A helical minibinder against a Bacillus TIGR01741 family protein

The starting design is a 64-residue minibinder whose two helices lie against a TIGR01741 family protein from Bacillus. All structures and effects on binding described here come from a predictive model, and none is measured at the bench.

Target sequence: METNKMSELYKEIAENIHEIIPTEWHKVWLYSEVLNDSSEVAFYFCTDEEKYFYGHNIPYDFQVSERVYVNILIRMQELFIQLREECIKHNEQVWTTATLELEHTGKLSIEFGYDDVLNSGLNGSQRKAIWAYENLGIYPKRKSVREFLEEYIKNKEENN

Starting design: DEEEEAEEEEEELWELLEIIQTIMYRAIRRAIEEGDEDEAEELRDALYEALRVFIFILRRLASQ

Backbone model:
């Protein structure tokens, strides 16, 4: 179900995505995880040339002030908190994760996950790595997380 | 004056965040320039992990 407030939040999130990415882009994949005392937003985007960028690399990749990047990111963290609060207010099942896709045409989709992430046995970096792999086929460069992901994939294939 | 005090605390919190960002960004850039992508990504993870709770501190200050 979608309320007027949710529609406004989706619009604001899209506006912030347009603001935070300093180049023309084709598609954005955004992950959010909201718990009672934390909110996280991370994303990837691609350009017309199908080159993929990690959002948190934007200050380095595009010579953008980290202060400017972080301020916009925190605004998005707040918007996802409000989105979760709206769902709670309307007696919907409380989500822990959201996957938002936005195309350059303005087409937006969002899907929610309801897993108990704190009792998953995985840390935040591991959960994000699985998400990025499943959505984009991307491996992290941080060795400990990449090794975790490789073992995770191996175990999943053996059990399927 | 509790309102004024909360506004000052919020401004101080944003200033602290900027100091932390400046230090962390410098370290991240150095790691990248040295070709240490593992260290660069670890430092990014640490910075953005800290941001997960920062917004809740801001929300509490703003609600005063």
């Amino acid at each position: 179900m979608e309320t007027n407030k949710m529609s406004e939040l989706y619009k604001e999130i899209a506006e912030n995505i347009h603001e935070i990415i300093p180049t023309e882009w084709h598609k954005v994949w955004l992950y959010s995880e909201v718990l009672n005392d934390s909110s996280e937003v991370a994303f990837y985007f691609c350009t017309d040339e199908e080159k993929y960028f990690y959002g948190h690399n934007i200050p380095y990749d595009f010579q953008v002030s980290e202060r400017v990047y972080v301020n916009i990111l925190i605004r998005m963290q707040e918007l996802f908190i409000q989105l979760r609060e709206e769902c709670i207010k309307h007696n919907e099942q409380v989500w822990t994760t959201a996957t938002l896709e936005l195309e350059h045409t303005g087409k937006l989709s969002i899907e929610f996950g309801y897993d108990d992430v704190l009792n998953s046995g995985l840390n935040g970096s591991q959960r994000k790595a699985i998400w990025a792999y499943e959505n984009l086929g991307i491996y992290p460069k941080r060795k400990s997380v990449r090794e975790f992901l490789e073992e995770y994939i191996k175990n999943k294939e053996e059990n399927n | 004056d509790e309102e004024e005090e909360a506004e000052e605390e919020e401004e101080e919190l944003w200033e602290l965040l900027e100091i932390i960002q400046t230090i962390m960004y410098r370290a991240i850039r150095r790691a990248i320039e040295e070709g240490d992508e593992d260290e660069a990504e670890e430092l990014r993870d640490a910075l953005y992990e800290a941001l997960r709770v920062f917004i809740f501190i801001l929300r509490r200050l703003a609600s005063q």

The binder's first helix sets W14, E18, Q21 and Y25 along a helical stretch of the target from P59 to I74. The second helix begins beside the target's K141–K143 segment, passes its H56 and L73, and ends near its I81. Along the way, binder R52 forms salt bridges with the target's strand residues E33 and E40. Each round changes the binder and is compared with the reference, the best design up to that point.

Round 1 makes the substitution E42→M, and the result is a better predicted binder. Both side chains rest against target R142, and the glutamate forms no salt bridge there. Methionine may be a better partner for the arginine's hydrocarbon stem, though the contacts show little difference. This design becomes the reference.

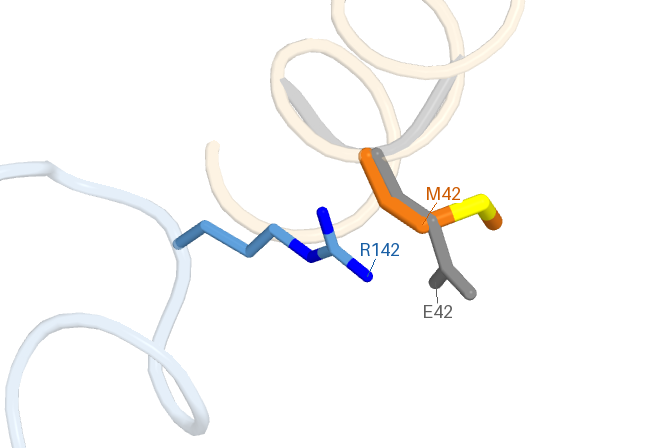
E42→M beside target R142, with the old side chain in gray, the new one in orange and the target in blue. Dashes in these pictures mark polar contacts in a single prediction; a bond that most other predictions lack is treated as absent in the text.

Round 2 combines Q21→M, Y25→E and D38→A, and predicted binding is much weaker. M21 keeps the contact with target V70 and adds E66. E25 hydrogen-bonds to the backbone of target E66, but gives up the tyrosine's contact with P59 and puts one acid near another. A38 loses the hydrogen bond to the backbone of target K143. Either loss could contribute.

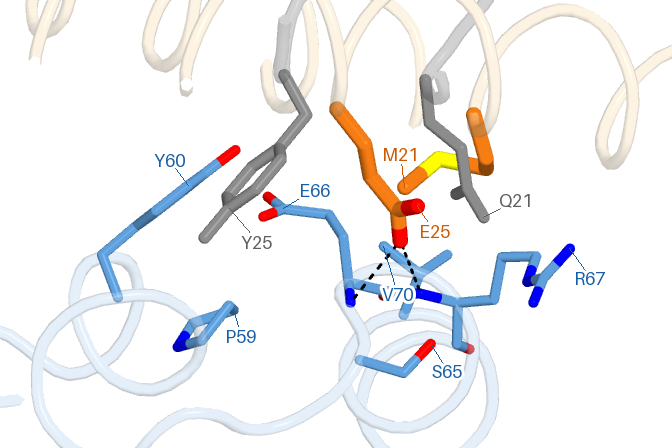
Y25→E and Q21→M near target P59, E66 and V70.

With R59→Q in round 3, the design is less likely to bind, by the model. The arginine lies against target I81 and forms salt bridges with E78 and E85, whereas glutamine only grazes E78. This acidic patch appears to favor a long, positively charged side chain.

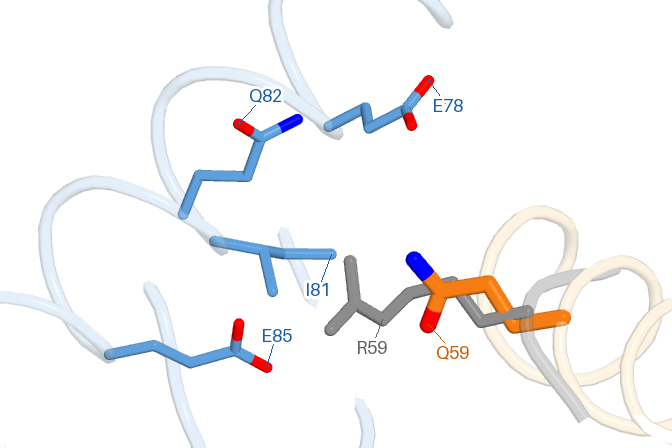
R59→Q near target E78, I81 and E85.

Round 4 introduces E41→D, R44→Y and R52→L, giving a far poorer predicted binder. The model finds no reliable placement, so the new contacts are unknown. In the reference, E41 hydrogen-bonds to the backbone of target K141 and R142, R44 to target N57, and R52 pairs with target E33 and E40. Leucine cannot make those salt bridges, but the cost cannot be assigned to one substitution.

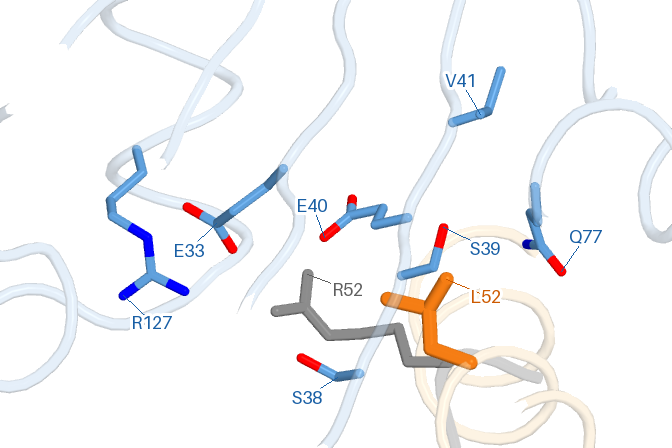
R52→L with target E33, S38, S39 and E40.

Round 5, with E18→V, Y25→F and I55→L, is predicted to bind much worse, and the binder sits differently. V18 loses the salt bridge to target R67. F25 leaves target P59 and E66 for Q77, E78 and I81, while L55 moves from target E78 and I81 to H56 and Y69. With the whole binder displaced, these contacts say little about each side chain's fit at its original site.

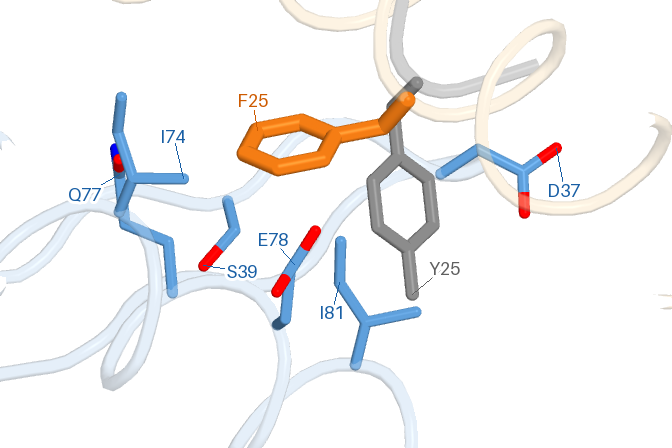
Y25→F near target Q77, E78 and I81, with the old binder laid onto the new pose.

Round 6 tries V53→I, and predicted binding is about the same. Valine and isoleucine both just brush target D37, so the extra carbon seems to find nothing to fill. The reference stays.

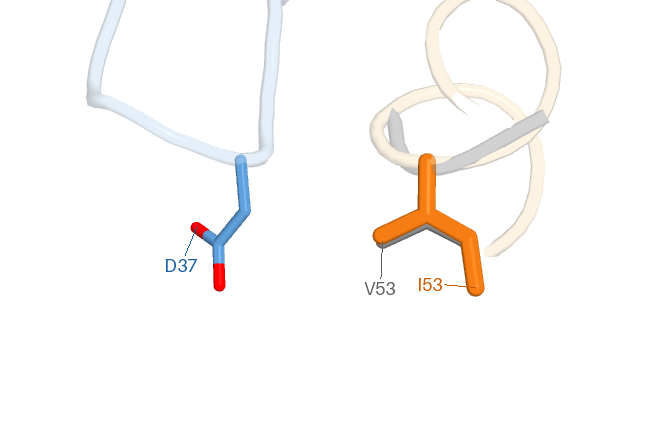
V53→I beside target D37.

After L17→M, D38→W and F56→L in round 7, the design is much less likely to bind, by the model, which cannot settle on a pose. In the reference, L17 only skims target V70 and I74, D38 bonds to the backbone of target K143, and F56 covers target N36–S39 and I81. Without a dependable structure, the cause stays open.

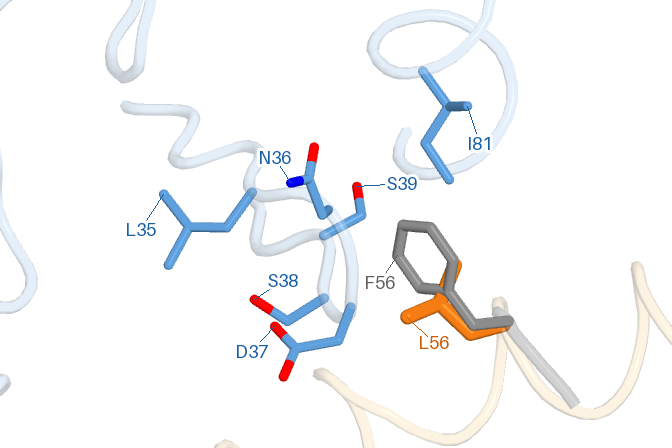
F56→L with target N36, D37, S38, S39 and I81.

Round 8 brings M42→F, R52→K and F56→L, and yields a poorer predicted binder. F42 still meets target R142, and L56 covers less of the target than phenylalanine does. K52 keeps the salt bridge to target E40 but loses the one to E33 and the hydrogen bond to S38. Arginine's branched tip can engage more partners than lysine's amine, which may explain part of the decline.

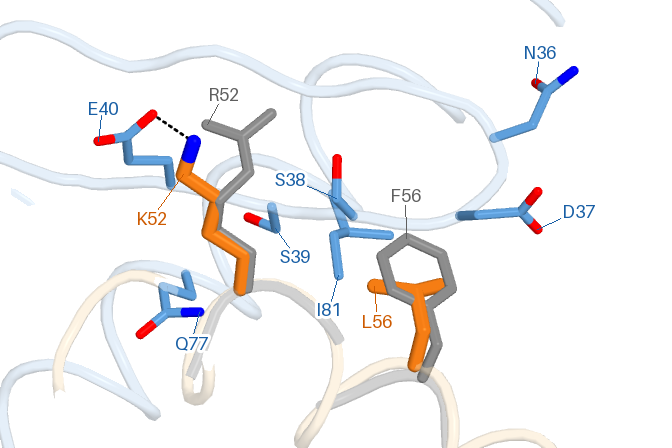
R52→K and F56→L near target D37, S38, E40 and I81.

E41→S, in round 9, leaves predicted binding essentially unchanged. Serine still touches target R142 but drops the hydrogen bonds to the backbone of K141 and R142, and binder E37 loses its salt bridge to target K141. These interactions seem dispensable. The reference keeps E41.

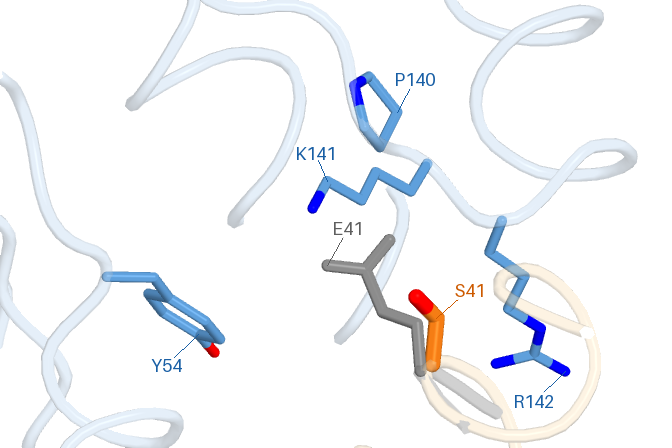
E41→S near target K141 and R142.

Round 10 tests V53→N, which is predicted to bind about as well as the reference. Asparagine adds a hydrogen bond to the backbone of target D37, perhaps merely replacing one that water would supply. It is not carried forward.

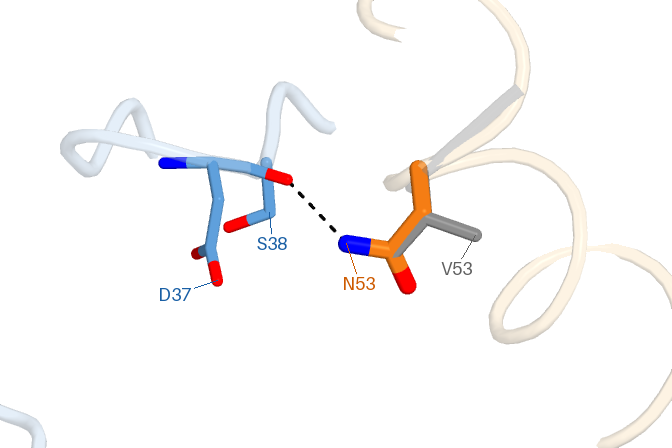
V53→N beside target D37 and S38.

In round 11, I55→W makes predicted binding far weaker, with no trustworthy pose. The isoleucine fits against target E78 and I81, and tryptophan's large, rigid rings probably exceed the room beside that helix.

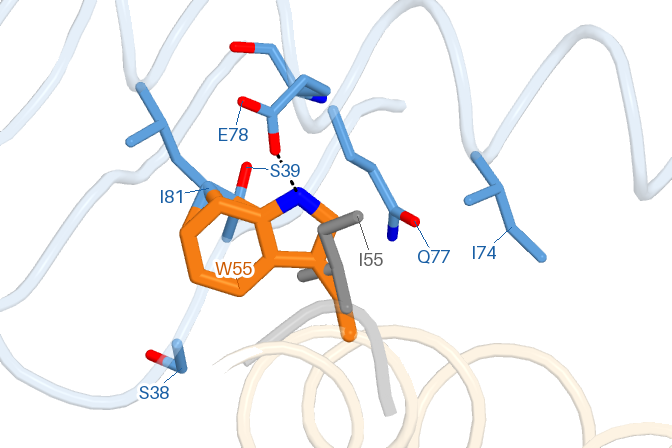
I55→W with target I74, Q77, E78 and I81.

Round 12 makes Y25→M, and the design is predicted to bind worse. Methionine keeps the contact with target E66 but loses P59. Aromatic rings stack well on proline, so that loss is a plausible cause. Every replacement tried here gives up P59, although only this one is tested alone.

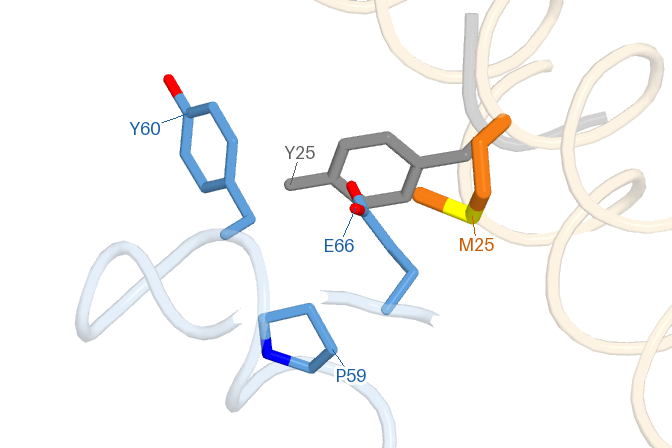
Y25→M near target P59, Y60 and E66.

Round 13 combines I32→R, R44→N and Q64→A, and the design is more likely to bind, by the model. R32 keeps the isoleucine's contact with target Y60 and adds a hydrogen bond to N57. N44 retains a hydrogen bond to target N57 and bonds to the backbone of H56, a residue that R44 only leans on. Position 64 has no lasting target contact in either form. Elsewhere, binder Y48 gains target V70, while E37 and E41 lose their polar links to the target's K141 loop. The bonding around H56 and N57 may explain the gain, though no substitution is isolated. All three enter the reference.

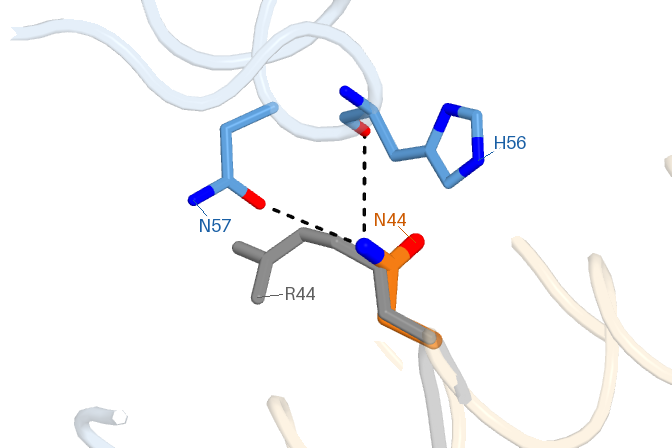
R44→N beside target H56 and N57.

With E41→L, E49→K and R52→E in round 14, predicted binding is weaker. L41 touches target K141 and R142 as before. K49 removes an acid from near target E40 but only grazes G124. E52 keeps the backbone hydrogen bond to target S39, yet loses the salt bridges to E33 and E40 and places a negative charge beside E40. That reversal is the likeliest cause, though it is not tested alone.

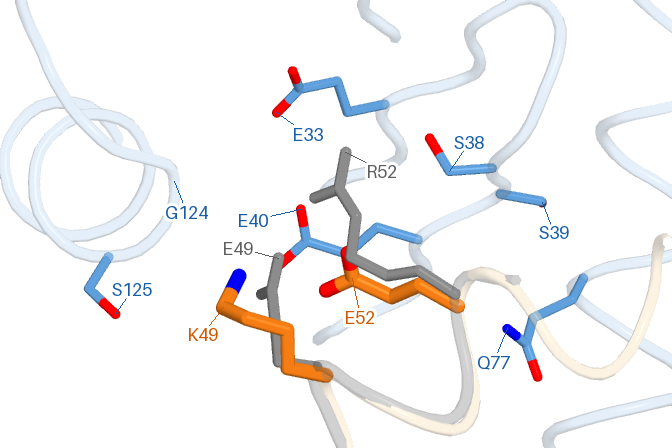
R52→E and E49→K near target E33, S39, E40 and G124.

Round 15 introduces Q21→Y, Y48→F and F56→G, producing a better predicted binder. Y21 keeps target V70 and extends onto R67, where a ring can lie along the arginine. F48 stays against target H56, Y69 and L73, a largely nonpolar site, but loses V70. G56 gives up nearly all of the phenylalanine's contacts, while binder I55 gains target S39 and binder R60 forms a salt bridge with target D37. Removing the ring may let these neighbors settle in, but the credit belongs to the set, which is carried forward whole.

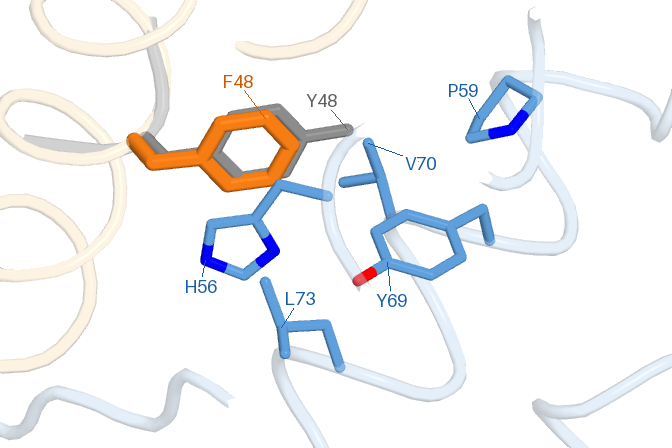
Y48→F among target H56, Y69, V70 and L73.

I28→Y, in round 16, is predicted to bind worse. Isoleucine has no consistent target contact, whereas tyrosine hydrogen-bonds to target N57 and meets Y60. Its neighbors shift, however: among other changes, binder Y21 trades target R67 for E66, and binder R29 loses its salt bridge to target E66. The added bulk may disturb more than it contributes.

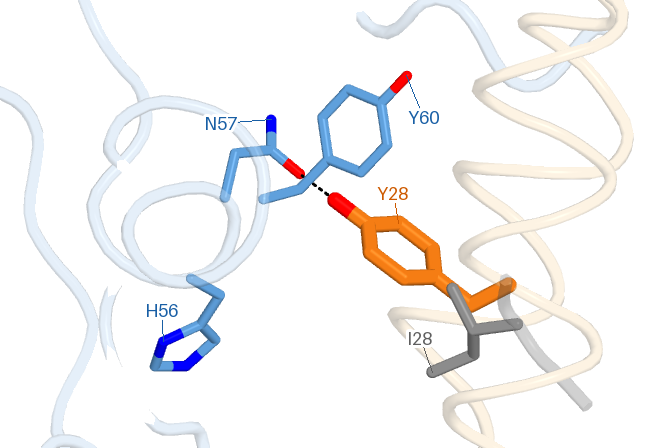
I28→Y near target H56, N57 and Y60.

Round 17 makes I55→L alone, and predicted binding holds about level. Leucine keeps target I81 and exchanges S39 for I74, Q77 and E78. The site seems to accept either medium-sized aliphatic residue, which suggests that leucine by itself does not explain round 5. The reference keeps I55.

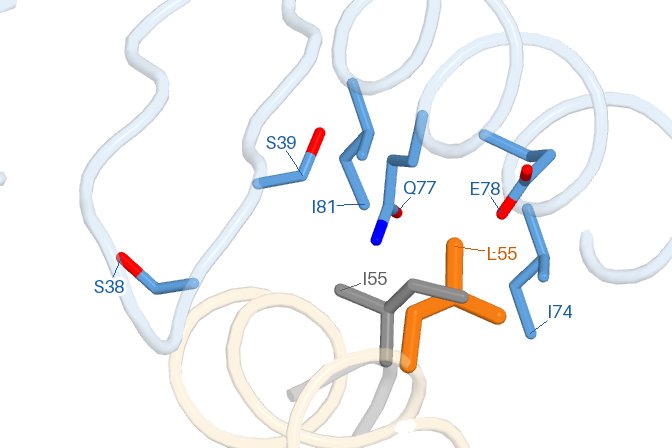
I55→L near target S39, I74, Q77, E78 and I81.

The best design overall is that of round 15, carrying Q21→Y, I32→R, E42→M, R44→N, Y48→F, F56→G and Q64→A. It is a far better predicted binder than the start, and the model places it on the target with confidence.

Final design: DEEEEAEEEEEELWELLEIIYTIMYRAIRRAREEGDEDEAEMLNDALFEALRVFIGILRRLASA

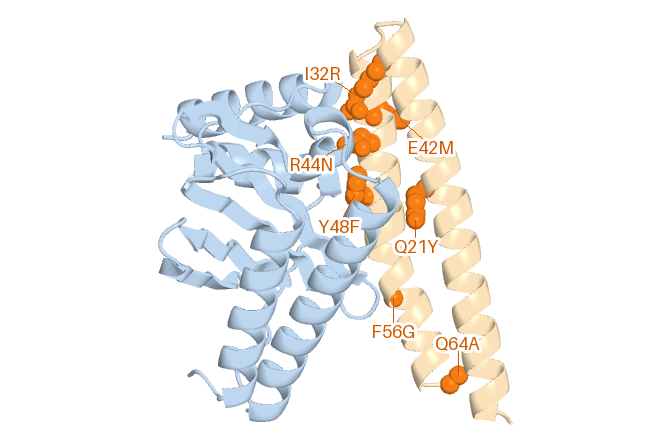
The final complex, with the target in pale blue, the binder in pale orange and the side chains that differ from the start as orange spheres.

The predictions favor a binder with nonpolar side chains along the target's V70–I81 helical face and charged or polar ones around it. Single substitutions support tyrosine at binder position 25 against target P59, methionine at 42 against R142, isoleucine or leucine at 55 against I81, and arginine at 59 near E78 and E85. Grouped substitutions point less firmly to arginine at 52 for target E33 and E40, hydrogen-bonding residues at 32 and 44 for H56 and N57, and aromatic rings at 21 and 48 for R67, V70, Y69 and L73. Binder W14, L51 and F54 also cover target V70 and I74, but are untested.

Binder positions 41 and 53 tolerate the single changes tried, and 56 can do without a side chain in the final combination. The predictions disfavor bulky rings at 28 and 55, losing the tyrosine at 25 or the charge at 59, and probably any loss of arginine at 52.